Designing a minibinder for a DUF86 domain-containing protein

The target is a DUF86 domain-containing protein from the Terrabacteria group, and the sequence used may be just one domain of it.

Target sequence: MRRRRYTLFLRDILEAIGRIERFVGDRDFQAFAGDELLMSAVIRQLEIIGEAAKNLPEEVKGRHSQIPWSLMARMRDRLAHGYWTVDPEILWGVIQEELPSLKPRLAEILWWEEQREGNGP

Starting binder, 68 residues: QPPHFLMMLLILPNPAKLKSPEEWEEVIKEQEEDLEEAKKNPFISKKVIEAMEKRLKEAKEEFEKFKQ

Structure prediction before any mutation:
């Protein structure tokens, strides 16, 4: 029985968070903010996260409305656009606090949605 | 209380890339829409809402300077 395509987007989000954690490692803020290559790599993972959120079906997002899916998708659209820039101090806070807080919620959402696998729409 | 949805504050207008009133109006309108949506979400903290309001005010002030 074939896995639903939309759970791959949830996996993409979790994998991108895992990559951010590995990229940053044990660095402090000064080491992070002074490394433009690292910051660019992290920003690319945020783009992947937002794109995956954008691609989730509306009914899936409706079942898990505590996650700000649409705001995450708009974040990605802006990261791809030249009119916007990133605040490094806020980025650091997202990495250190918000992503770790979201990760177990997203893993639970993925588990729940995989239990629906094969039942159809 | 853990910070919720700092991502709402992650991205701000880049004045160096905004070359026309239309571009400025677009980014300000998008910030206004973000703020309106964030106010509807009970999981987004009042602190984040207030910071978004401050950034919107600052963007409007920058736009006024651009127009001079």
């Amino acid at each position: 029985m074939r896995r639903r395509r939309y759970t791959l987007f949830l996996r993409d989000i979790l994998e991108a968070i895992g990559r951010i954690e590995r990229f940053v490692g044990d660095r402090d803020f000064q080491a992070f903010a002074g490394d433009e290559l690292l910051m660019s790599a992290v920003i690319r993972q945020l783009e992947i996260i937002g794109e995956a959120a954008k691609n989730l079906p509306e009914e899936v997002k409706g079942r898990h409305s505590q996650i700000p899916w649409s705001l995450m998708a708009r974040m990605r659209d802006r990261l791809a656009h030249g009119y916007w820039t990133v605040d490094p101090e806020i980025l650091w806070g997202v990495i250190q606090e918000e992503l770790p807080s979201l990760k177990p919620r997203l893993a639970e959402i993925l588990w729940w949605e995989e239990q629906r696998e094969g039942n159809g729409p | 209380q853990p910070p919720h949805f700092l991502m709402m504050l992650l991205i701000l207008p880049n004045p160096a890339k905004l070359k026309s009133p239309e571009e400025w109006e677009e980014v300000i309108k998008e910030q206004e829409e973000d703020l309106e949506e964030a106010k509807k979400n009970p999981f987004i903290s009042k602190k984040v809402i207030e910071a978004m309001e401050k950034r919107l005010k600052e963007a409007k002030e920058e736009f006024e300077k651009f127009k001079q």

The target's site comprises a helical stretch bearing L71, R74, R78 and L79, a loop and strand from G82 to D87, and another helix bearing I90, V94, E97 and E98. The binder meets it mainly with its first helix, a short strand and its second helix. All structures and binding outcomes here are predictions from computed models, not measurements. Each trial changes the binder and is compared with the parent sequence, the best design up to that point.

Trial 1. True or false: L6K+L12K would cost the binder some predicted binding.

Result: False; it is predicted to gain binding, and this becomes the parent sequence. In the first helix, K6 gives up leucine's contact with target G93 but forms a salt bridge with E97. On the strand, K12 keeps the backbone hydrogen bond to target T85 and adds a salt bridge with D87. Both lysines suit their acidic neighbours, though neither can be credited alone.

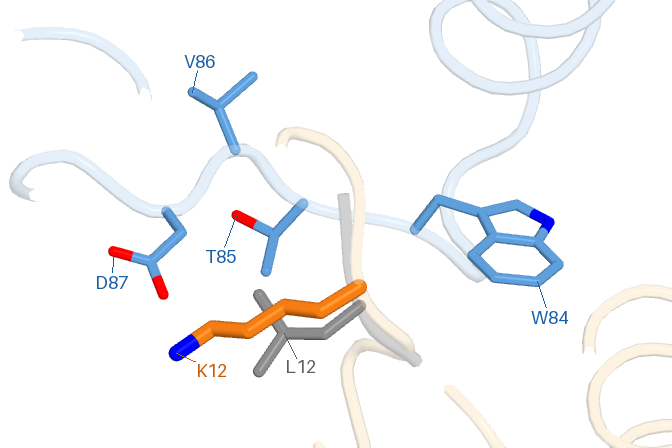
L12K beside target T85 and D87, with the old side chain gray, the new one orange and target residues blue, as in all close-ups. Here and below, any dashes link polar atoms that lie close in one sampled model; some don't hold up in repeat predictions, and the text doesn't count them.

Trial 2. Which direction does predicted binding move with M7V+K17E?

Result: Nowhere; it stays about flat, and the parent sequence stands. M7 lies against target M72 and V94 and bonds to E98 through its backbone, whereas the shorter valine only grazes the site. Loop residue 17 touches target G82 with either charge. New contacts from binder N14 to target G82 and Y83 may compensate.

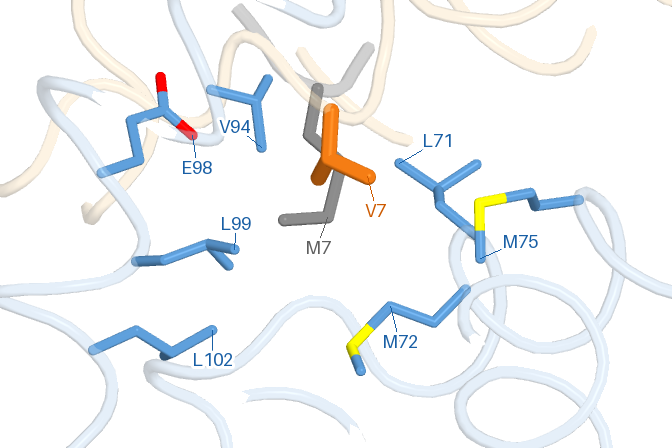
M7V near target M72, M75, V94 and E98.

Trial 3. True or false: with P13D+E37Q, the modelled binder no longer binds as well as the parent sequence.

Result: True, it is predicted to bind far less well. D13 gains a salt bridge with target R78 but forfeits proline's contact with W84, and neighbouring K12 loses its hold on D87. In the second helix, Q37 loses the links to target S70 and R74. One new charge pair apparently cannot repay these losses.

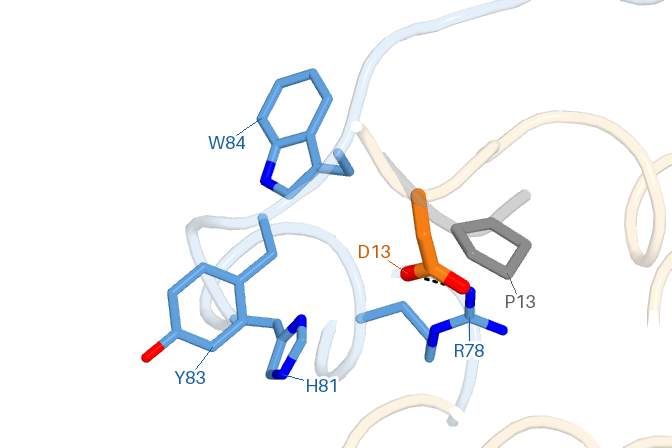
P13D near target R78 and W84.

Trial 4. True or false: K12P+E23Q would weaken predicted binding.

Result: True, predicted binding falls. P12 retains a backbone bond to target T85 but cannot form a salt bridge with D87. Q23, in the second helix, still touches and hydrogen-bonds to target Y83. The lost charge pair is the visible difference, though a neutral amide at 23 may also be a poorer partner for tyrosine.

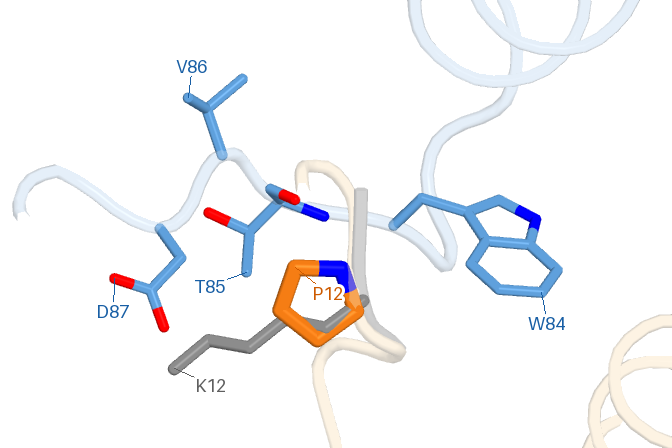
K12P beside target T85 and D87.

Trial 5. Which way does predicted binding go with K6H+V27Y?

Result: Downward, by a large margin. H6 trades the salt bridge with target E97 for a hydrogen bond to E98. In the second helix, V27 touches target Y83 and W84, but tyrosine meets only W84. Binder N14 and E30 also lose contact with W84, suggesting that the bulky ring unsettles this patch.

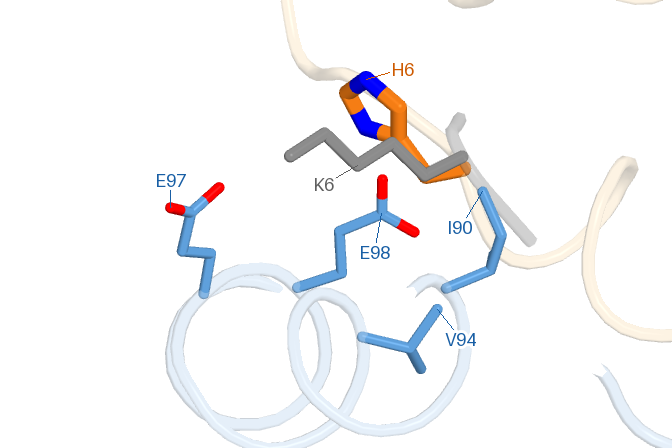
K6H near target E97 and E98.

Trial 6. True or false: with L9I+D34S, predicted binding falls short of the parent sequence's.

Result: False; it is predicted to bind about as well, and the parent sequence stays. I9 touches target I90 as leucine does. S34 replaces salt bridges to target R74 and R78 with a hydrogen bond to R78, while binder E30 picks up R74, perhaps covering the loss.

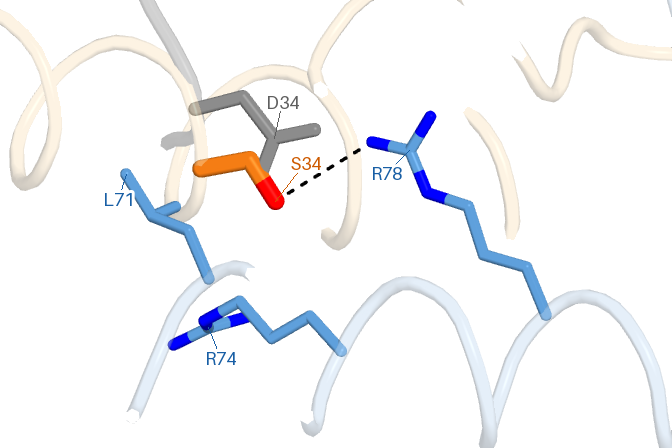
D34S facing target R74 and R78.

Trial 7. True or false: Q31D+D34E would cost some predicted binding.

Result: True, predicted binding drops. D31 stays against target W84 and adds a salt bridge with R78, while E34 keeps both arginine partners. The contacts do not explain the decline. Possibly a charged group beside the tryptophan ring, close to other binder acids, is costly.

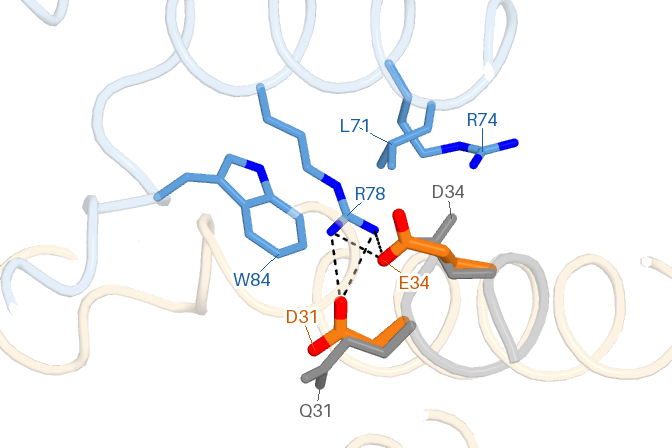
D34E and Q31D near target R74, R78 and W84.

Trial 8. Where does predicted binding move with E23D+Q31I?

Result: Nowhere much, so the parent sequence remains. The shorter acid at 23 still hydrogen-bonds to target Y83, and isoleucine takes over glutamine's contact with W84. Both jobs seem adequately filled.

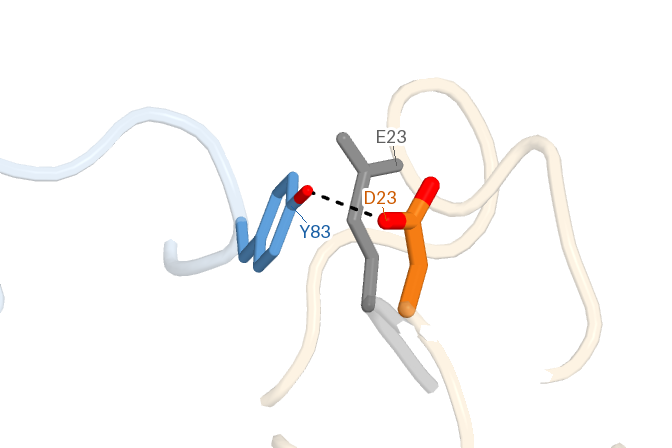
E23D beside target Y83.

Trial 9. True or false: with K6I+E37D, the binder is expected to bind less well than the parent sequence.

Result: False; predicted binding is about equal, and neither change is kept. I6 loses the salt bridge with target E97 but rests against G93 and V94, keeping the backbone bond to E98. D37 lets go of target S70 yet still pairs with R74. Nonpolar contact can apparently stand in for charge at position 6.

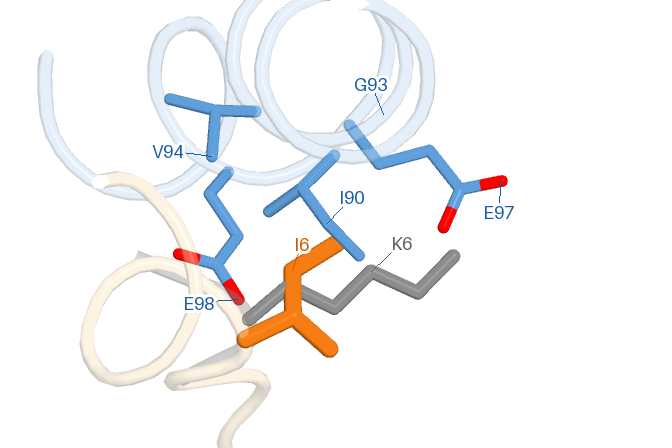
K6I near target G93, V94, E97 and E98.

Trial 10. True or false: K12Y+F43W would reduce predicted binding.

Result: True, the prediction is weaker. Y12 keeps the backbone bond to target T85 but has no charge to offer D87. Loop residue W43 touches target Q66 as phenylalanine does. Binder L9 also parts from target I90, and N14 from W84, so the cost may extend beyond the salt bridge.

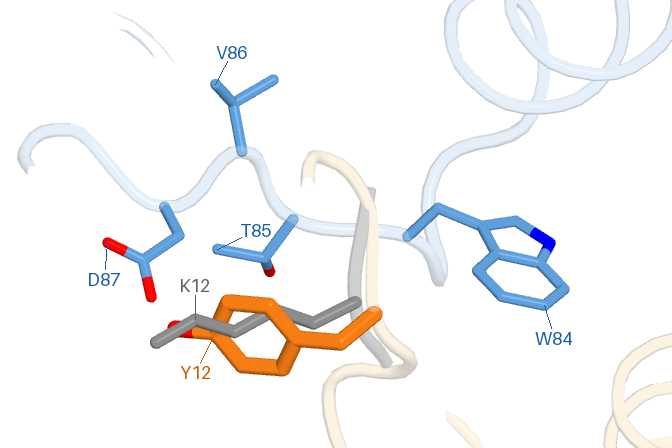
K12Y beside target T85 and D87.

Trial 11. Which direction does predicted binding take with E30R+Q31M?

Result: Upward, and this becomes the parent sequence. Both second-helix positions still touch target W84. However, R30 replaces a salt bridge to target R78 with a nearby like charge, and binder K12 loses its salt bridge with D87. These contacts do not explain the gain. Methionine and arginine's long stem may simply cover the tryptophan better.

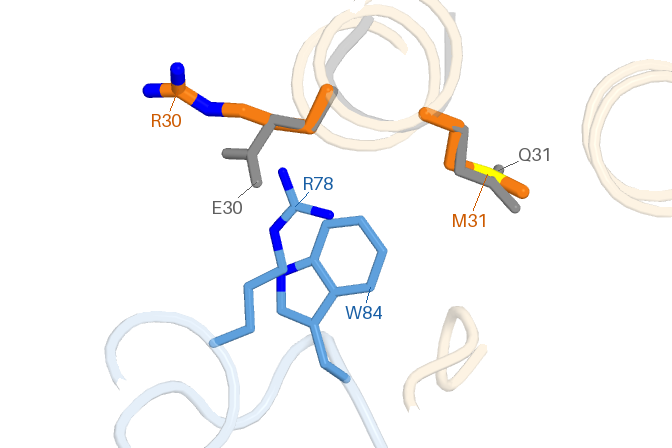
E30R and Q31M beside target R78 and W84.

Trial 12. True or false: with V27A+E37Y, predicted binding no longer matches the parent sequence's.

Result: True, it is predicted to bind less well. A27 still reaches target Y83 and W84, with less surface to offer. Y37 lies along target S70, L71 and R74 but loses glutamate's hydrogen bond and salt bridge. Either loss could matter, and the return of binder K12's salt bridge does not rescue the design.

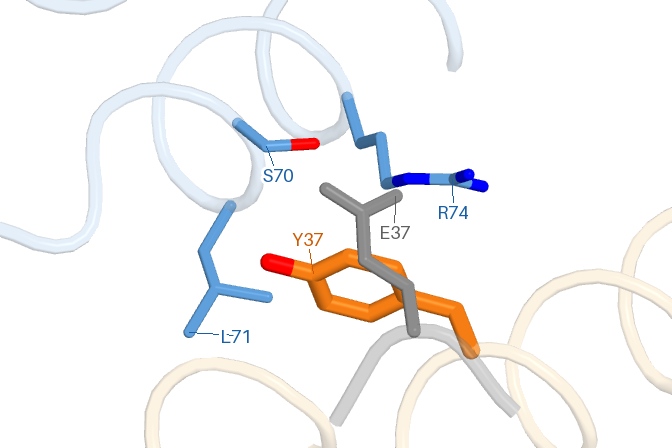
E37Y near target S70, L71 and R74.

Trial 13. True or false: K12L+E23M would cost the binder predicted binding.

Result: True, some predicted binding is lost. L12 keeps its backbone bond to target T85 but otherwise loses touch with it. M23 meets target Y83 without hydrogen-bonding, and binder E37 loses its salt bridge with R74. K12 has no salt bridge in this parent sequence, so the other polar losses are plausible causes.

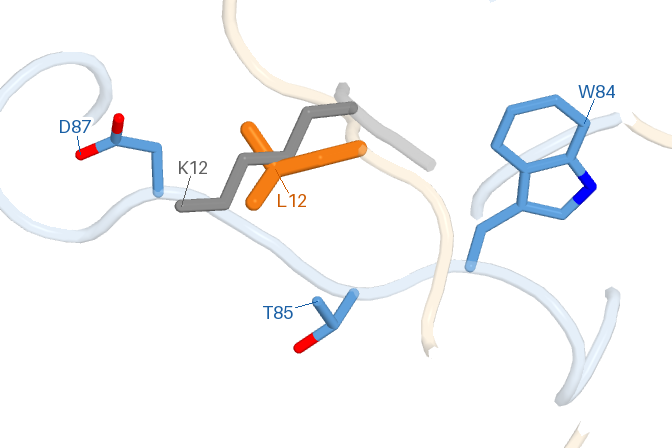
K12L beside target T85 and D87.

Trial 14. Which way does predicted binding shift with I11H+E37I?

Result: Steeply downward. On the strand, H11 touches the same target residues as isoleucine, M75, R78, L79 and W84, but a polar ring may fit poorly in this largely nonpolar pocket. I37 loses the bonds to target S70 and R74, another possible cause.

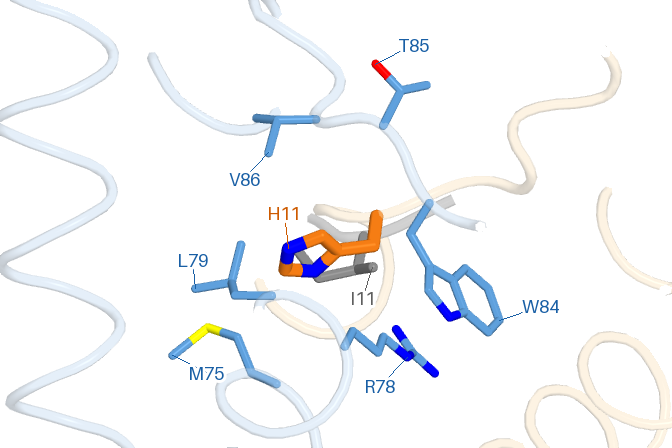
H11 from the I11H change among target M75, R78, L79 and W84.

Trial 15. True or false: with H4N+I11T, the modelled binder falls behind the parent sequence.

Result: False; predicted binding is about the same, and the parent sequence stands. Residue 4 only brushes target E98 either way. T11 loses target M75 and L79 but hydrogen-bonds to R78, while binder L10 takes up contact with L79. The pocket thus seems to accept a small, branched polar residue.

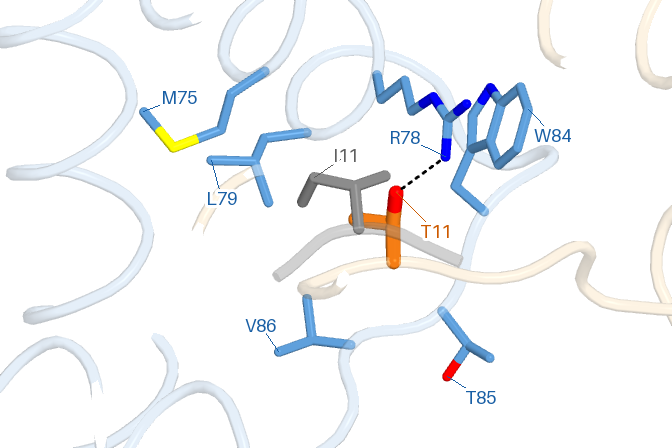
I11T near target M75, R78, L79 and W84.

Trial 16. True or false: F5E+K17A would sacrifice some predicted binding.

Result: False; predicted binding improves, and both changes enter the parent sequence. At the start of the first helix, E5 keeps the backbone bond to target E98, while binder H4 inherits phenylalanine's contact with P68. A17 largely withdraws from target G82 and Y83. The contacts offer no clear reason for the gain, though an acid generally stabilizes a helix's first turn.

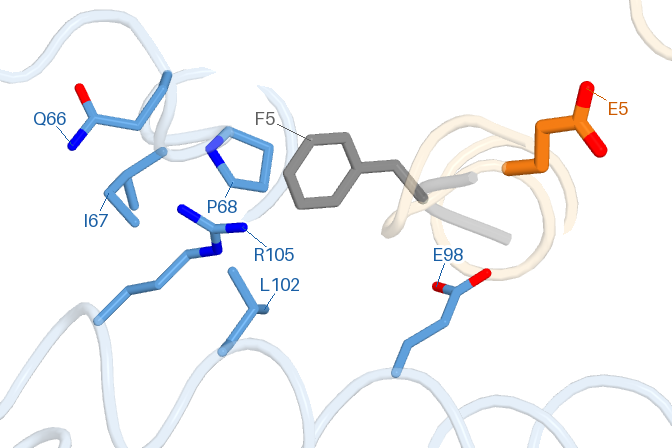
F5E near target P68 and E98.

Trial 17. Which direction does predicted binding move with I11T+V27Y?

Result: Downward, and far. T11 again trades target L79 for a hydrogen bond to R78. Y27 touches both target Y83 and W84, so its contacts reveal little. Since I11T is tolerated in trial 15 and both designs with V27Y fall sharply, tyrosine's bulk is the likelier cause, although it is never tested alone.

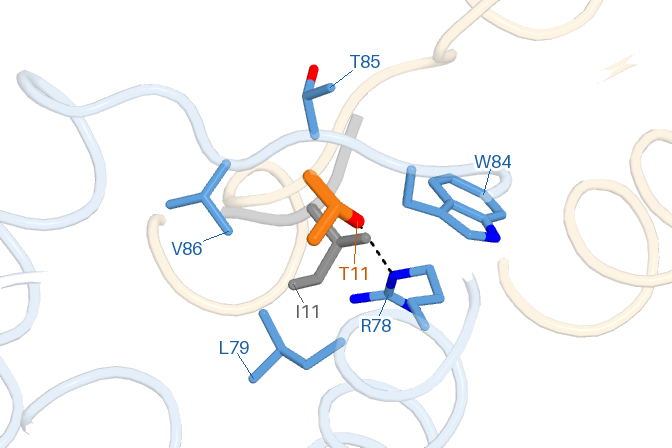
I11T near target R78, L79 and W84.

The best design comes from trial 16 and carries F5E+L6K+L12K+K17A+E30R+Q31M. It is predicted to bind far better than the starting binder, and its interface is modelled with confidence.

Final sequence: QPPHEKMMLLIKPNPAALKSPEEWEEVIKRMEEDLEEAKKNPFISKKVIEAMEKRLKEAKEEFEKFKQ

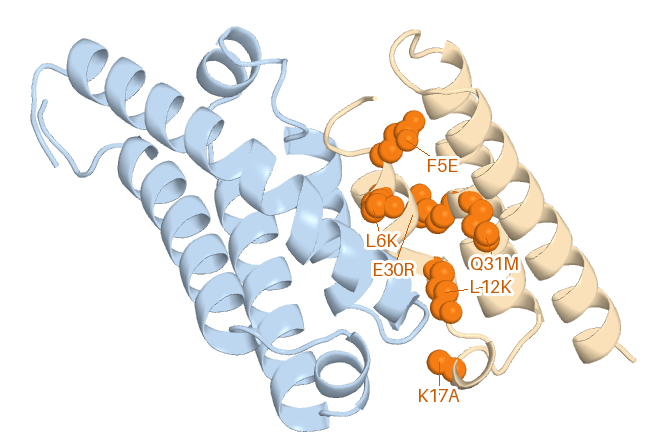
The final complex, with the target pale blue, the binder pale orange and side chains that differ from the start as orange spheres.

What does this target want from a binder? The predictions favor keeping a frame of backbone hydrogen bonds, from binder residues 5 to 7 to target E98, and from 10, 12 and 14 to target D87, T85 and Y83. Binder L10 supplies nonpolar contact with target V86, I90 and L91. Lysine is favored at 12, near target D87, although its salt bridge comes and goes. Position 6 accepts lysine or isoleucine, and 11 accepts isoleucine or threonine.

Around target Y83 and W84, the predictions favor binder P13, a modest valine at 27, and the long R30 and M31 together. They also favor acids at 23, facing target Y83, and at 37, facing R74, while 34 tolerates serine in place of aspartate. At the edges, E5 with A17 is preferred.

The clearest thing to avoid is tyrosine at 27. Designs with histidine at 6 or 11, aspartate at 13 or 31, or an uncharged residue at 12, 23 or 37 also fare worse, though each change is tested alongside another. An added salt bridge to target R78 is no guarantee of better predicted binding.